A phenylalanine on a loop of the target sits amid the site considered here, between a short strand bearing a tyrosine and a helix rich in charged residues. The target is a bacterial 3-deoxy-D-manno-octulosonate 8-phosphate phosphatase, and the binder is an 88-residue minibinder. All structures and binding outcomes here come from computation, with no measurement behind them.

Target sequence: MTLSIKNLKGKRAIFFDFDGVFTDNKVIISEDGKEYVFCSREDGMGIGLLSELDIVSYIISTEVNPVVSARAEKLKIPCFQNVEDKAKIVKEICESKGIALKDVIFVGNDINDLGAFSIVGLPIAVKDSHPDVLKEVKAVTKKTGGNGAVREICDMLKKALSK

Starting binder: GKLMIKIQLLAEIGKKEIIRIFTTKADNEEEAYELLKEEAKKFAEENGYSISSISVFNKKPGSNSGLKIEIENDKEKAFLFVQILSMR

Backbone model:
Amino acid sequence: MTLSIKNLKGKRAIFFDFDGVFTDNKVIISEDGKEYVFCSREDGMGIGLLSELDIVSYIISTEVNPVVSARAEKLKIPCFQNVEDKAKIVKEICESKGIALKDVIFVGNDINDLGAFSIVGLPIAVKDSHPDVLKEVKAVTKKTGGNGAVREICDMLKKALSK
Amino acid sequence: GKLMIKIQLLAEIGKKEIIRIFTTKADNEEEAYELLKEEAKKFAEENGYSISSISVFNKKPGSNSGLKIEIENDKEKAFLFVQILSMR
């Protein structure tokens, strides 16, 4: 299954997992326990395109590490980190905004995304996702996490949602 | 010392989404979470709303990371999501 303009039309919200989506799922750990990740500049440019579209975008993560919110702040999109139940948070935000779940995109890569995939209209996995995740989504990116997957989605959204 | 906390406030008023991220101080973790209510009240009053309900979202054992707050005026209701992003 590949990402298509048809699947993306009419979408009103997109939620991105962070690790394995904005990152390549690797972490540099220092002796004092600090953690560093690599993020793609092109993904950041892609997120910038969404600000011109009638779609709300969020980062959502189970992680407590401040790198998540630091990246989100740089990208000027909200984040919800330290999340235990991603599906519950997606439901609460969308309900409050009057956005139907059929019009929601969730982008993830691992088992803890399965709940959110099951409730949204367009679950998307990145290319290098867990095999059990790939069975449960409607589209898979051509690019891997942290290596242009987010940019790929954003470029396609621009095509689908621009007038 | 005080704790330095970073708060994200997310609201939708009309069809406009508003994001505010700011740093403030708290004496301890308990006060840091109480500040979420105070910042929500301040935002509501600033924009002509009053708080009608408060609930905890993303509840975790030993930690609460945010509040979902309903605000209202004569004409409409809106929701705020207020979360601590970091505390140090």
């Amino acid at each position: 299954m590949t990402l298509s303009i048809k699947n993306l039309k009419g979408k009103r919200a997109i939620f991105f997992d962070f690790d394995g989506v904005f990152t390549d799922n690797k972490v540099i750990i220092s002796e004092d326990g600090k953690e560093y990740v690599f993020c793609s500049r092109e993904d950041g440019m892609g997120i910038g395109l969404l600000s011109e579209l009638d779609i709300v975008s969020y980062i959502i993560s189970t992680e407590v590490n401040p790198v998540v919110s630091a990246r989100a702040e740089k990208l000027k999109i909200p984040c919800f980190q330290n999340v235990e139940d991603k599906a519950k948070i997606v439901k609460e935000i969308c309900e409050s905004k009057g956005i139907a779940l059929k019009d929601v995109i969730f982008v993830g890569n691992d088992i803890n995304d399965l709940g959110a995939f099951s409730i949204v209209g367009l679950p998307i996995a990145v290319k290098d996702s867990h095999p059990d995740v790939l069975k449960e989504v409607k589209a898979v990116t051509k690019k891997t996490g942290g290596n242009g997957a987010v940019r790929e989605i954003c470029d396609m959204l621009k095509k689908a949602l621009s007038k | 010392g005080k704790l330095m906390i970073k708060i994200q406030l997310l609201a939708e008023i009309g069809k406009k989404e508003i994001i505010r991220i700011f740093t403030t101080k708290a004496d301890n973790e308990e006060e840091a979470y109480e500040l979420l209510k105070e910042e929500a009240k301040k935002f509501a009053e600033e924009n002509g709303y009053s708080i009608s309900s408060i609930s905890v979202f993303n509840k975790k054992p030993g930690s609460n990371s945010g509040l979902k707050i309903e605000i209202e005026n004569d004409k409409e209701k809106a929701f705020l999501f207020v979360q601590i992003l970091s505390m140090r």

That phenylalanine is target F80. Every substitution is in the binder, and each mutant is compared with the working design, the best so far, which is at first the starting binder.

## T24K and N73D

Binder T24 on strand 2 and N73 on strand 4 make no lasting contact with the target. Does predicted binding rise after T24K and N73D?

No, it stays about flat, and neither is kept. The new side chains also stay clear of the target, which probably explains why their charges matter so little.

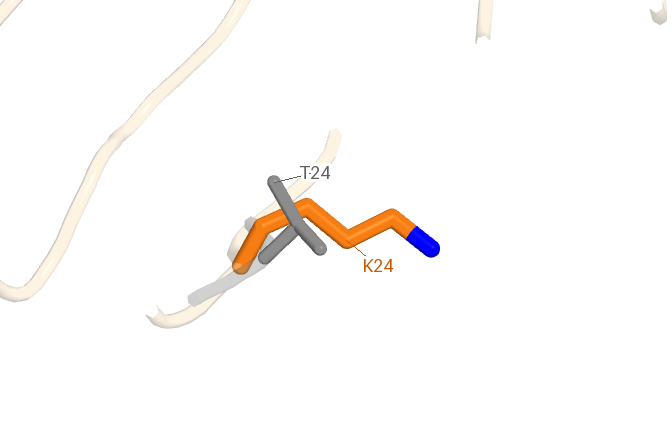
T24K is shown with no target residue near enough to draw; in close-ups the old side chain is gray, the new one orange and target residues blue. These views use one predicted model apiece and draw its polar contacts as dashes; the text counts only contacts that most of the models share.

## L10I and L85K

Binder L10 on strand 1 rests against target P78 and F80, and binder L85 on strand 5 against target S69. Does the L10I and L85K mutant gain or lose predicted affinity?

It loses a great deal and is dropped. No reliable bound arrangement emerges, so contacts cannot explain the loss. Isoleucine branches nearer the backbone and may fit P78 and F80 poorly, or lysine may put a charge where leucine packed well.

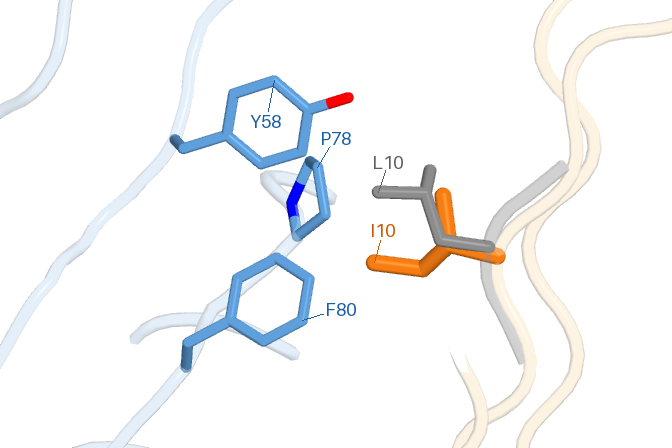
L10I is shown with target Y58, P78 and F80.

## F81M

Binder F81 on strand 5 lies against target F80, E92, I93 and S96. What would you expect F81M to do to the strength of binding?

Probably nothing: the prediction hardly moves, and F81 stays. Methionine holds on to target F80 and I93 but not E92 or S96, while binder F79 picks up target K97. A long, flexible, nonpolar side chain seems able to cover the hydrophobic part of this patch.

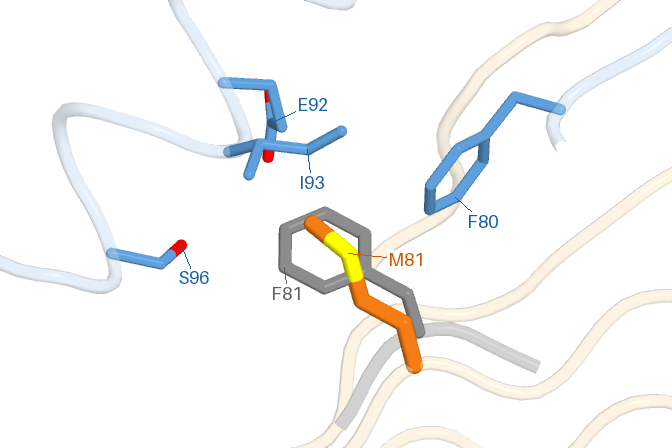
F81M is shown with target F80, E92, I93 and S96.

## K6Q and N58H

Binder K6 on strand 1 forms a salt bridge with target E73. Binder N58, in a loop, hydrogen-bonds to the backbone of target N82 and E84 and touches V83 and I89. Is the K6Q and N58H mutant a gain or a loss for binding?

Seemingly a large loss, by the prediction, so it is set aside. Glutamine trades the salt bridge for a hydrogen bond to target S69. Histidine only grazes target K88 and I89, perhaps because its ring cannot nestle against the target loop. Either change could be responsible.

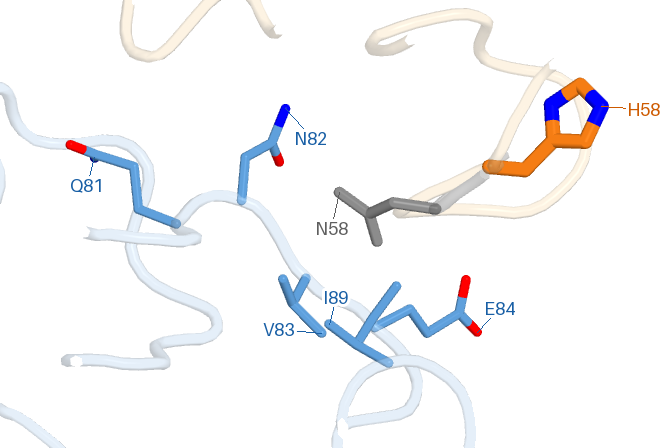
N58H is shown with target Q81, N82, V83, E84 and I89.

## E12I

Binder E12 on strand 1 forms a salt bridge with target K97. Is E12I bad news for binding?

No, good news: predicted binding rises, and E12I enters the working design. Isoleucine settles against target S96 and K97. Lysine has a long nonpolar stem, and covering it may be worth more than a second acidic partner, since binder E17 already pairs with K97. Contacts also shift elsewhere: binder K68 gains a salt bridge with target E95, and binder K60 loses its hydrogen bonds to target N82.

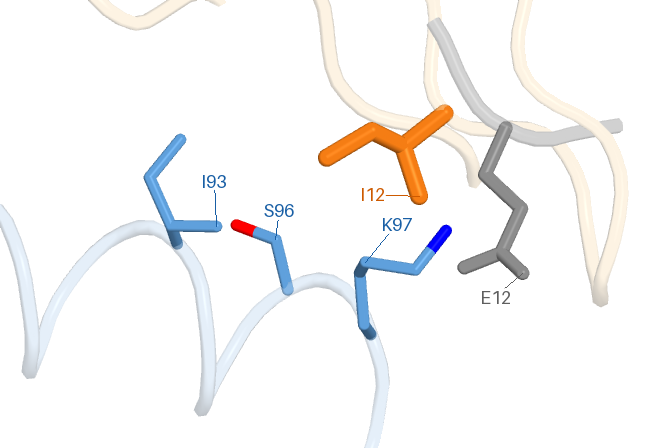
E12I is shown with target I93, S96 and K97.

## E17S and K68L

Binder E17 on strand 2 touches and hydrogen-bonds to target Y58, besides pairing with K97. Binder K68 on strand 4 forms salt bridges with target E92 and E95. With E17S and K68L, does the binder become less sticky?

Yes, it is predicted to be far less sticky, and both are discarded. Serine hydrogen-bonds to target K97 but misses Y58, and leucine merely leans on target E92. The lost charge pairs are a likely cause, though the cost cannot be divided between the positions.

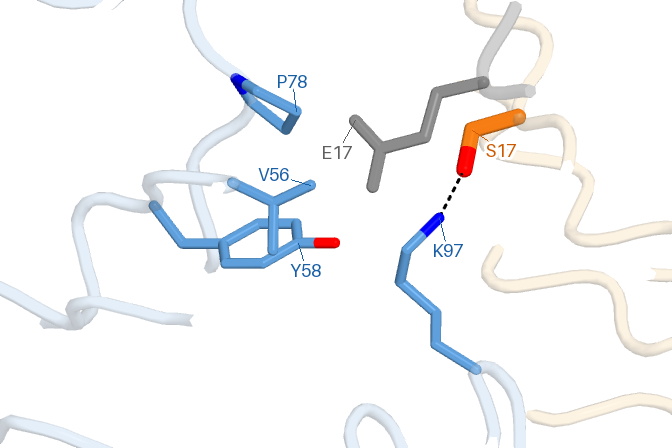
E17S is shown with target V56, Y58, P78 and K97.

## E17R and F79I

Binder E17 links target Y58 and K97, while binder F79 on strand 5 rests on target S96. Does predicted binding rise after E17R and F79I?

No, it falls sharply, and the working design stands. The model finds no trustworthy placement for this mutant. Arginine would put a positive charge beside target K97, making repulsion plausible, but losing the aromatic ring at binder position 79 may also count.

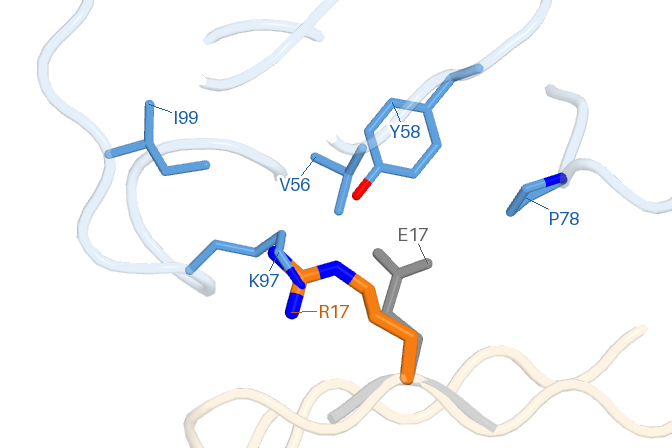
E17R, laid onto the earlier design's pose, is shown with target V56, Y58, P78, K97 and I99.

## E17A and K68I

Binder E17 pairs with target K97, and binder K68 with target E92 and E95. Does the E17A and K68I mutant gain or lose predicted affinity?

It loses heavily and is not kept. Alanine scarcely reaches target K97, while isoleucine lies against target I89 and E92. As with E17S and K68L, new packing apparently cannot make up for removing both charges.

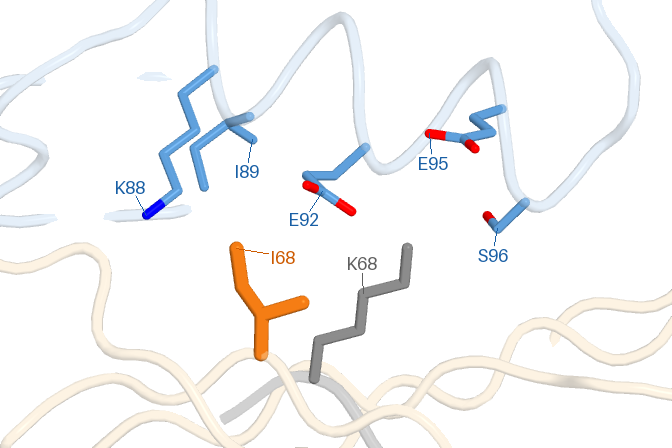
K68I is shown with target K88, I89, E92, E95 and S96.

## K59F

Binder K59, in a loop, has no persistent partner on the target. What would you expect K59F to do to binding?

Probably nothing, as the computed outcome is about level, and K59 remains. The ring only brushes target E84, and nearby contacts are both gained and lost. A large hydrophobic side chain presumably offers little without a surface to bury itself against.

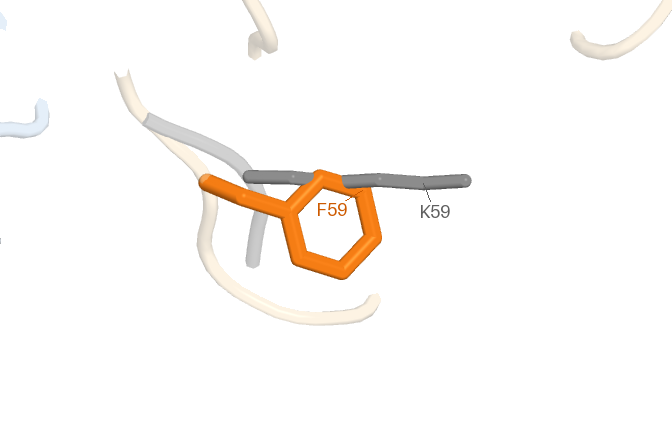
K59F is shown with no target residue near enough to draw.

## S63A

Binder S63, also in a loop, hydrogen-bonds to target N82. Is S63A a gain or a loss for binding?

Seemingly neither: the prediction is a wash, and S63 stays. Alanine lacks the hydroxyl and makes no lasting contact. The bond was probably worth little, as often happens where water can serve as a partner instead.

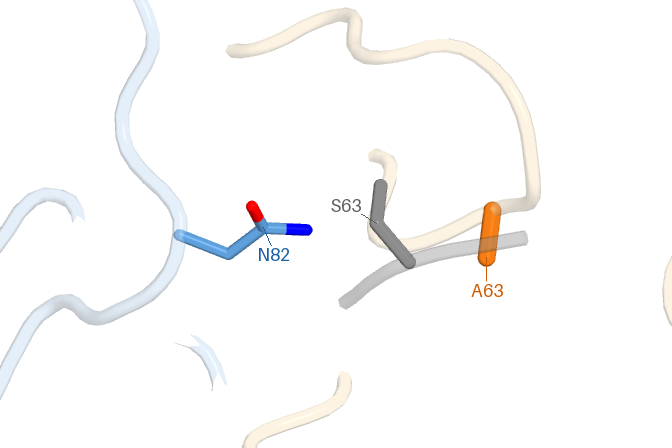
S63A is shown with target N82.

## I19L and Q83N

Binder I19 on strand 2 touches target P78. Binder Q83 on strand 5 rests on target F80 and hydrogen-bonds to the backbone of target Q81. Are I19L and Q83N bad news for binding?

No, predicted binding rises, and both join the working design. Leucine touches target I77 as well as P78. The shorter asparagine stays against target F80 and moves its hydrogen bond to the backbone of C79. Both may fit this loop more snugly, but neither is tested alone.

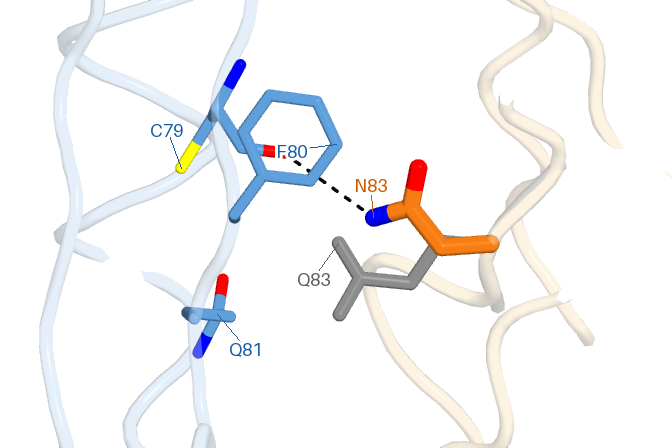
Q83N is shown with target C79, F80 and Q81.

## F57L and F81V

Binder F57, in a loop, lies against target F80 and I89, and binder F81 against target F80, E92, I93 and S96. With F57L and F81V, does the binder become less sticky?

Yes, the model makes it less sticky, and the mutant is dropped. Leucine leaves target F80 and touches I89 and E92, while valine retains only target F80 and I93. Methionine at binder position 81 kept the same partners without penalty, so valine's smaller bulk, or the loss of both rings around F80 at once, may be the trouble.

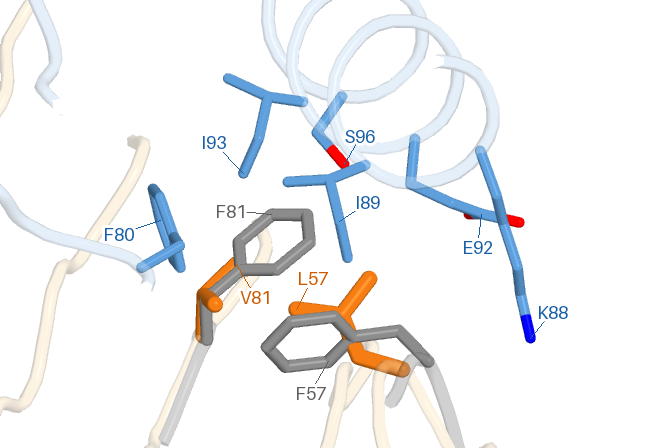
F81V and F57L are shown with target F80, K88, I89, E92, I93 and S96.

## I12V and E17K

Binder I12 covers target S96 and K97. Binder E17 touches target V56, Y58 and K97, with its hydrogen bond and salt bridge intact. Does predicted binding rise after I12V and E17K?

No, it falls steeply, and neither is kept. There is no dependable complex to inspect. The charge reversal beside target K97 is the likelier cause, echoing the E17R mutant, though the smaller valine cannot be cleared.

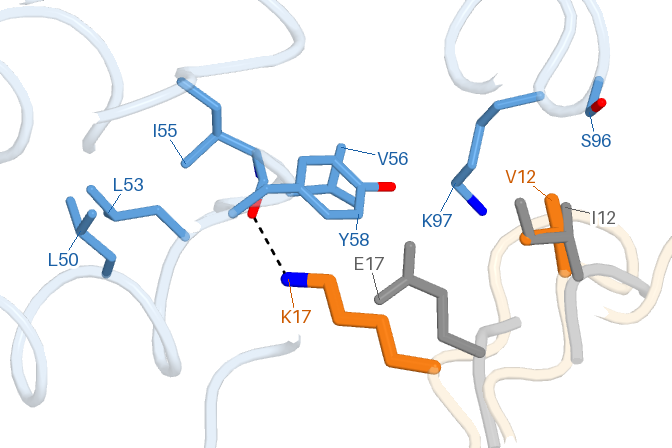
E17K and I12V are shown with target L50, L53, I55, V56, Y58, S96 and K97.

## K68P and F79A

Binder K68 pairs with target E92 and E95, and binder F79 rests on target S96. Does the K68P and F79A mutant gain or lose predicted affinity?

It loses much of it and is discarded. Proline touches target E92 without a salt bridge, and alanine hardly reaches target S96. Proline also lacks the backbone NH used in strand pairing, so a distorted sheet might explain why binder L19, F57 and N58 lose contacts too.

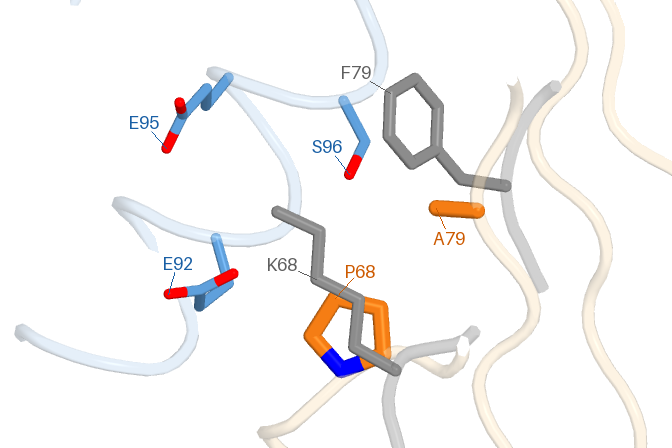
K68P and F79A are shown with target E92, E95 and S96.

## K59E and N64R

Among the binder's loop residues, K59 now grazes target E84 and N64 touches target N82. What would you expect K59E and N64R to do to binding?

Probably nothing: predicted binding is about unchanged, as is the working design. Glutamate still only grazes target E84, arginine finds no steady partner, and binder S63 loses its bond to target N82. These positions seem too peripheral for their charge to matter much.

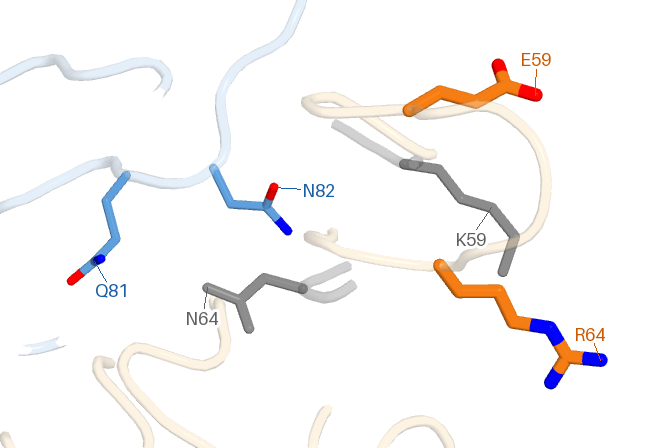
K59E and N64R are shown with target Q81 and N82.

## F57L and N58E

Binder F57 lies against target F80 and I89. Binder N58 touches target V83 and hydrogen-bonds to the backbone of N82. Is the F57L and N58E mutant a gain or a loss for binding?

Seemingly a gain, according to the prediction, and both are kept. Leucine touches target I89 and E92, and its backbone hydrogen-bonds to K88. Glutamate lies along target V83, E84 and D85 and bonds to the backbone of the last two. Backbone NH groups are good partners for a carboxylate, which may explain why an acid fits among acids. F57L also appeared in a weaker mutant, which hints that N58E matters, but neither is tested alone.

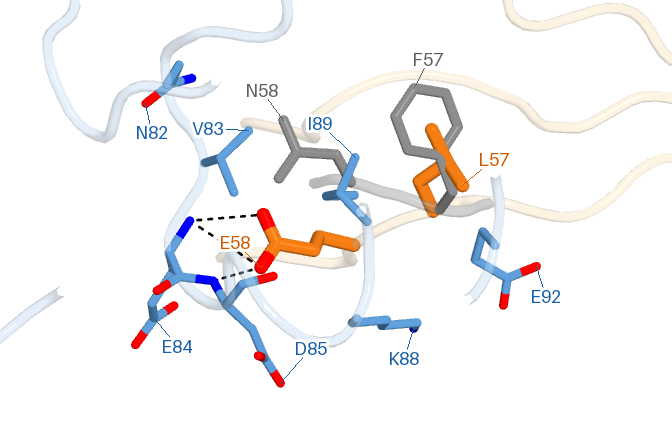
N58E and F57L are shown with target N82, V83, E84, D85, K88, I89 and E92.

## What the target favors

The best design overall carries E12I, I19L, F57L, N58E and Q83N. It is predicted to bind far better than the starting binder, with a confidently modelled interface.

Final binder: GKLMIKIQLLAIIGKKEILRIFTTKADNEEEAYELLKEEAKKFAEENGYSISSISVLEKKPGSNSGLKIEIENDKEKAFLFVNILSMR

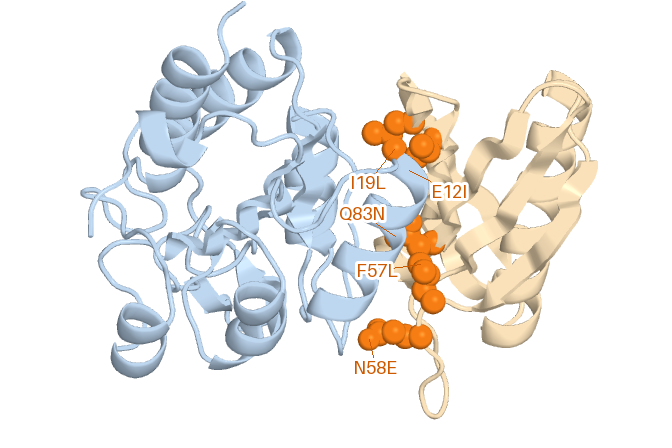
The final complex is shown with the target pale blue, the binder pale orange and the side chains that differ from the start as orange spheres.

The predictions favor a nonpolar center: leucines at binder positions 10 and 19 over the target stretch from I77 to F80, and phenylalanine or methionine at 81 against target F80 and I93. Isoleucine at binder position 12 covers target S96 and K97, with binder F79 also on S96. Leucine at 57 suits target I89 when accompanied by glutamate at 58.

Around this center they favor matched charges: binder E17 for target K97 and Y58, binder K68 for target E92 and E95, and binder K6 for target E73. Target backbone offers further anchors, at C79 for binder N83 and at E84 and D85 for binder E58.

They disfavor removing or reversing those charges, proline in strand 4, shrinking binder F57 and F81 together, and the pairing of L10I with L85K, although all these lessons come from double substitutions. The changes tried at binder positions 24, 59, 63, 64 and 73 make little predicted difference.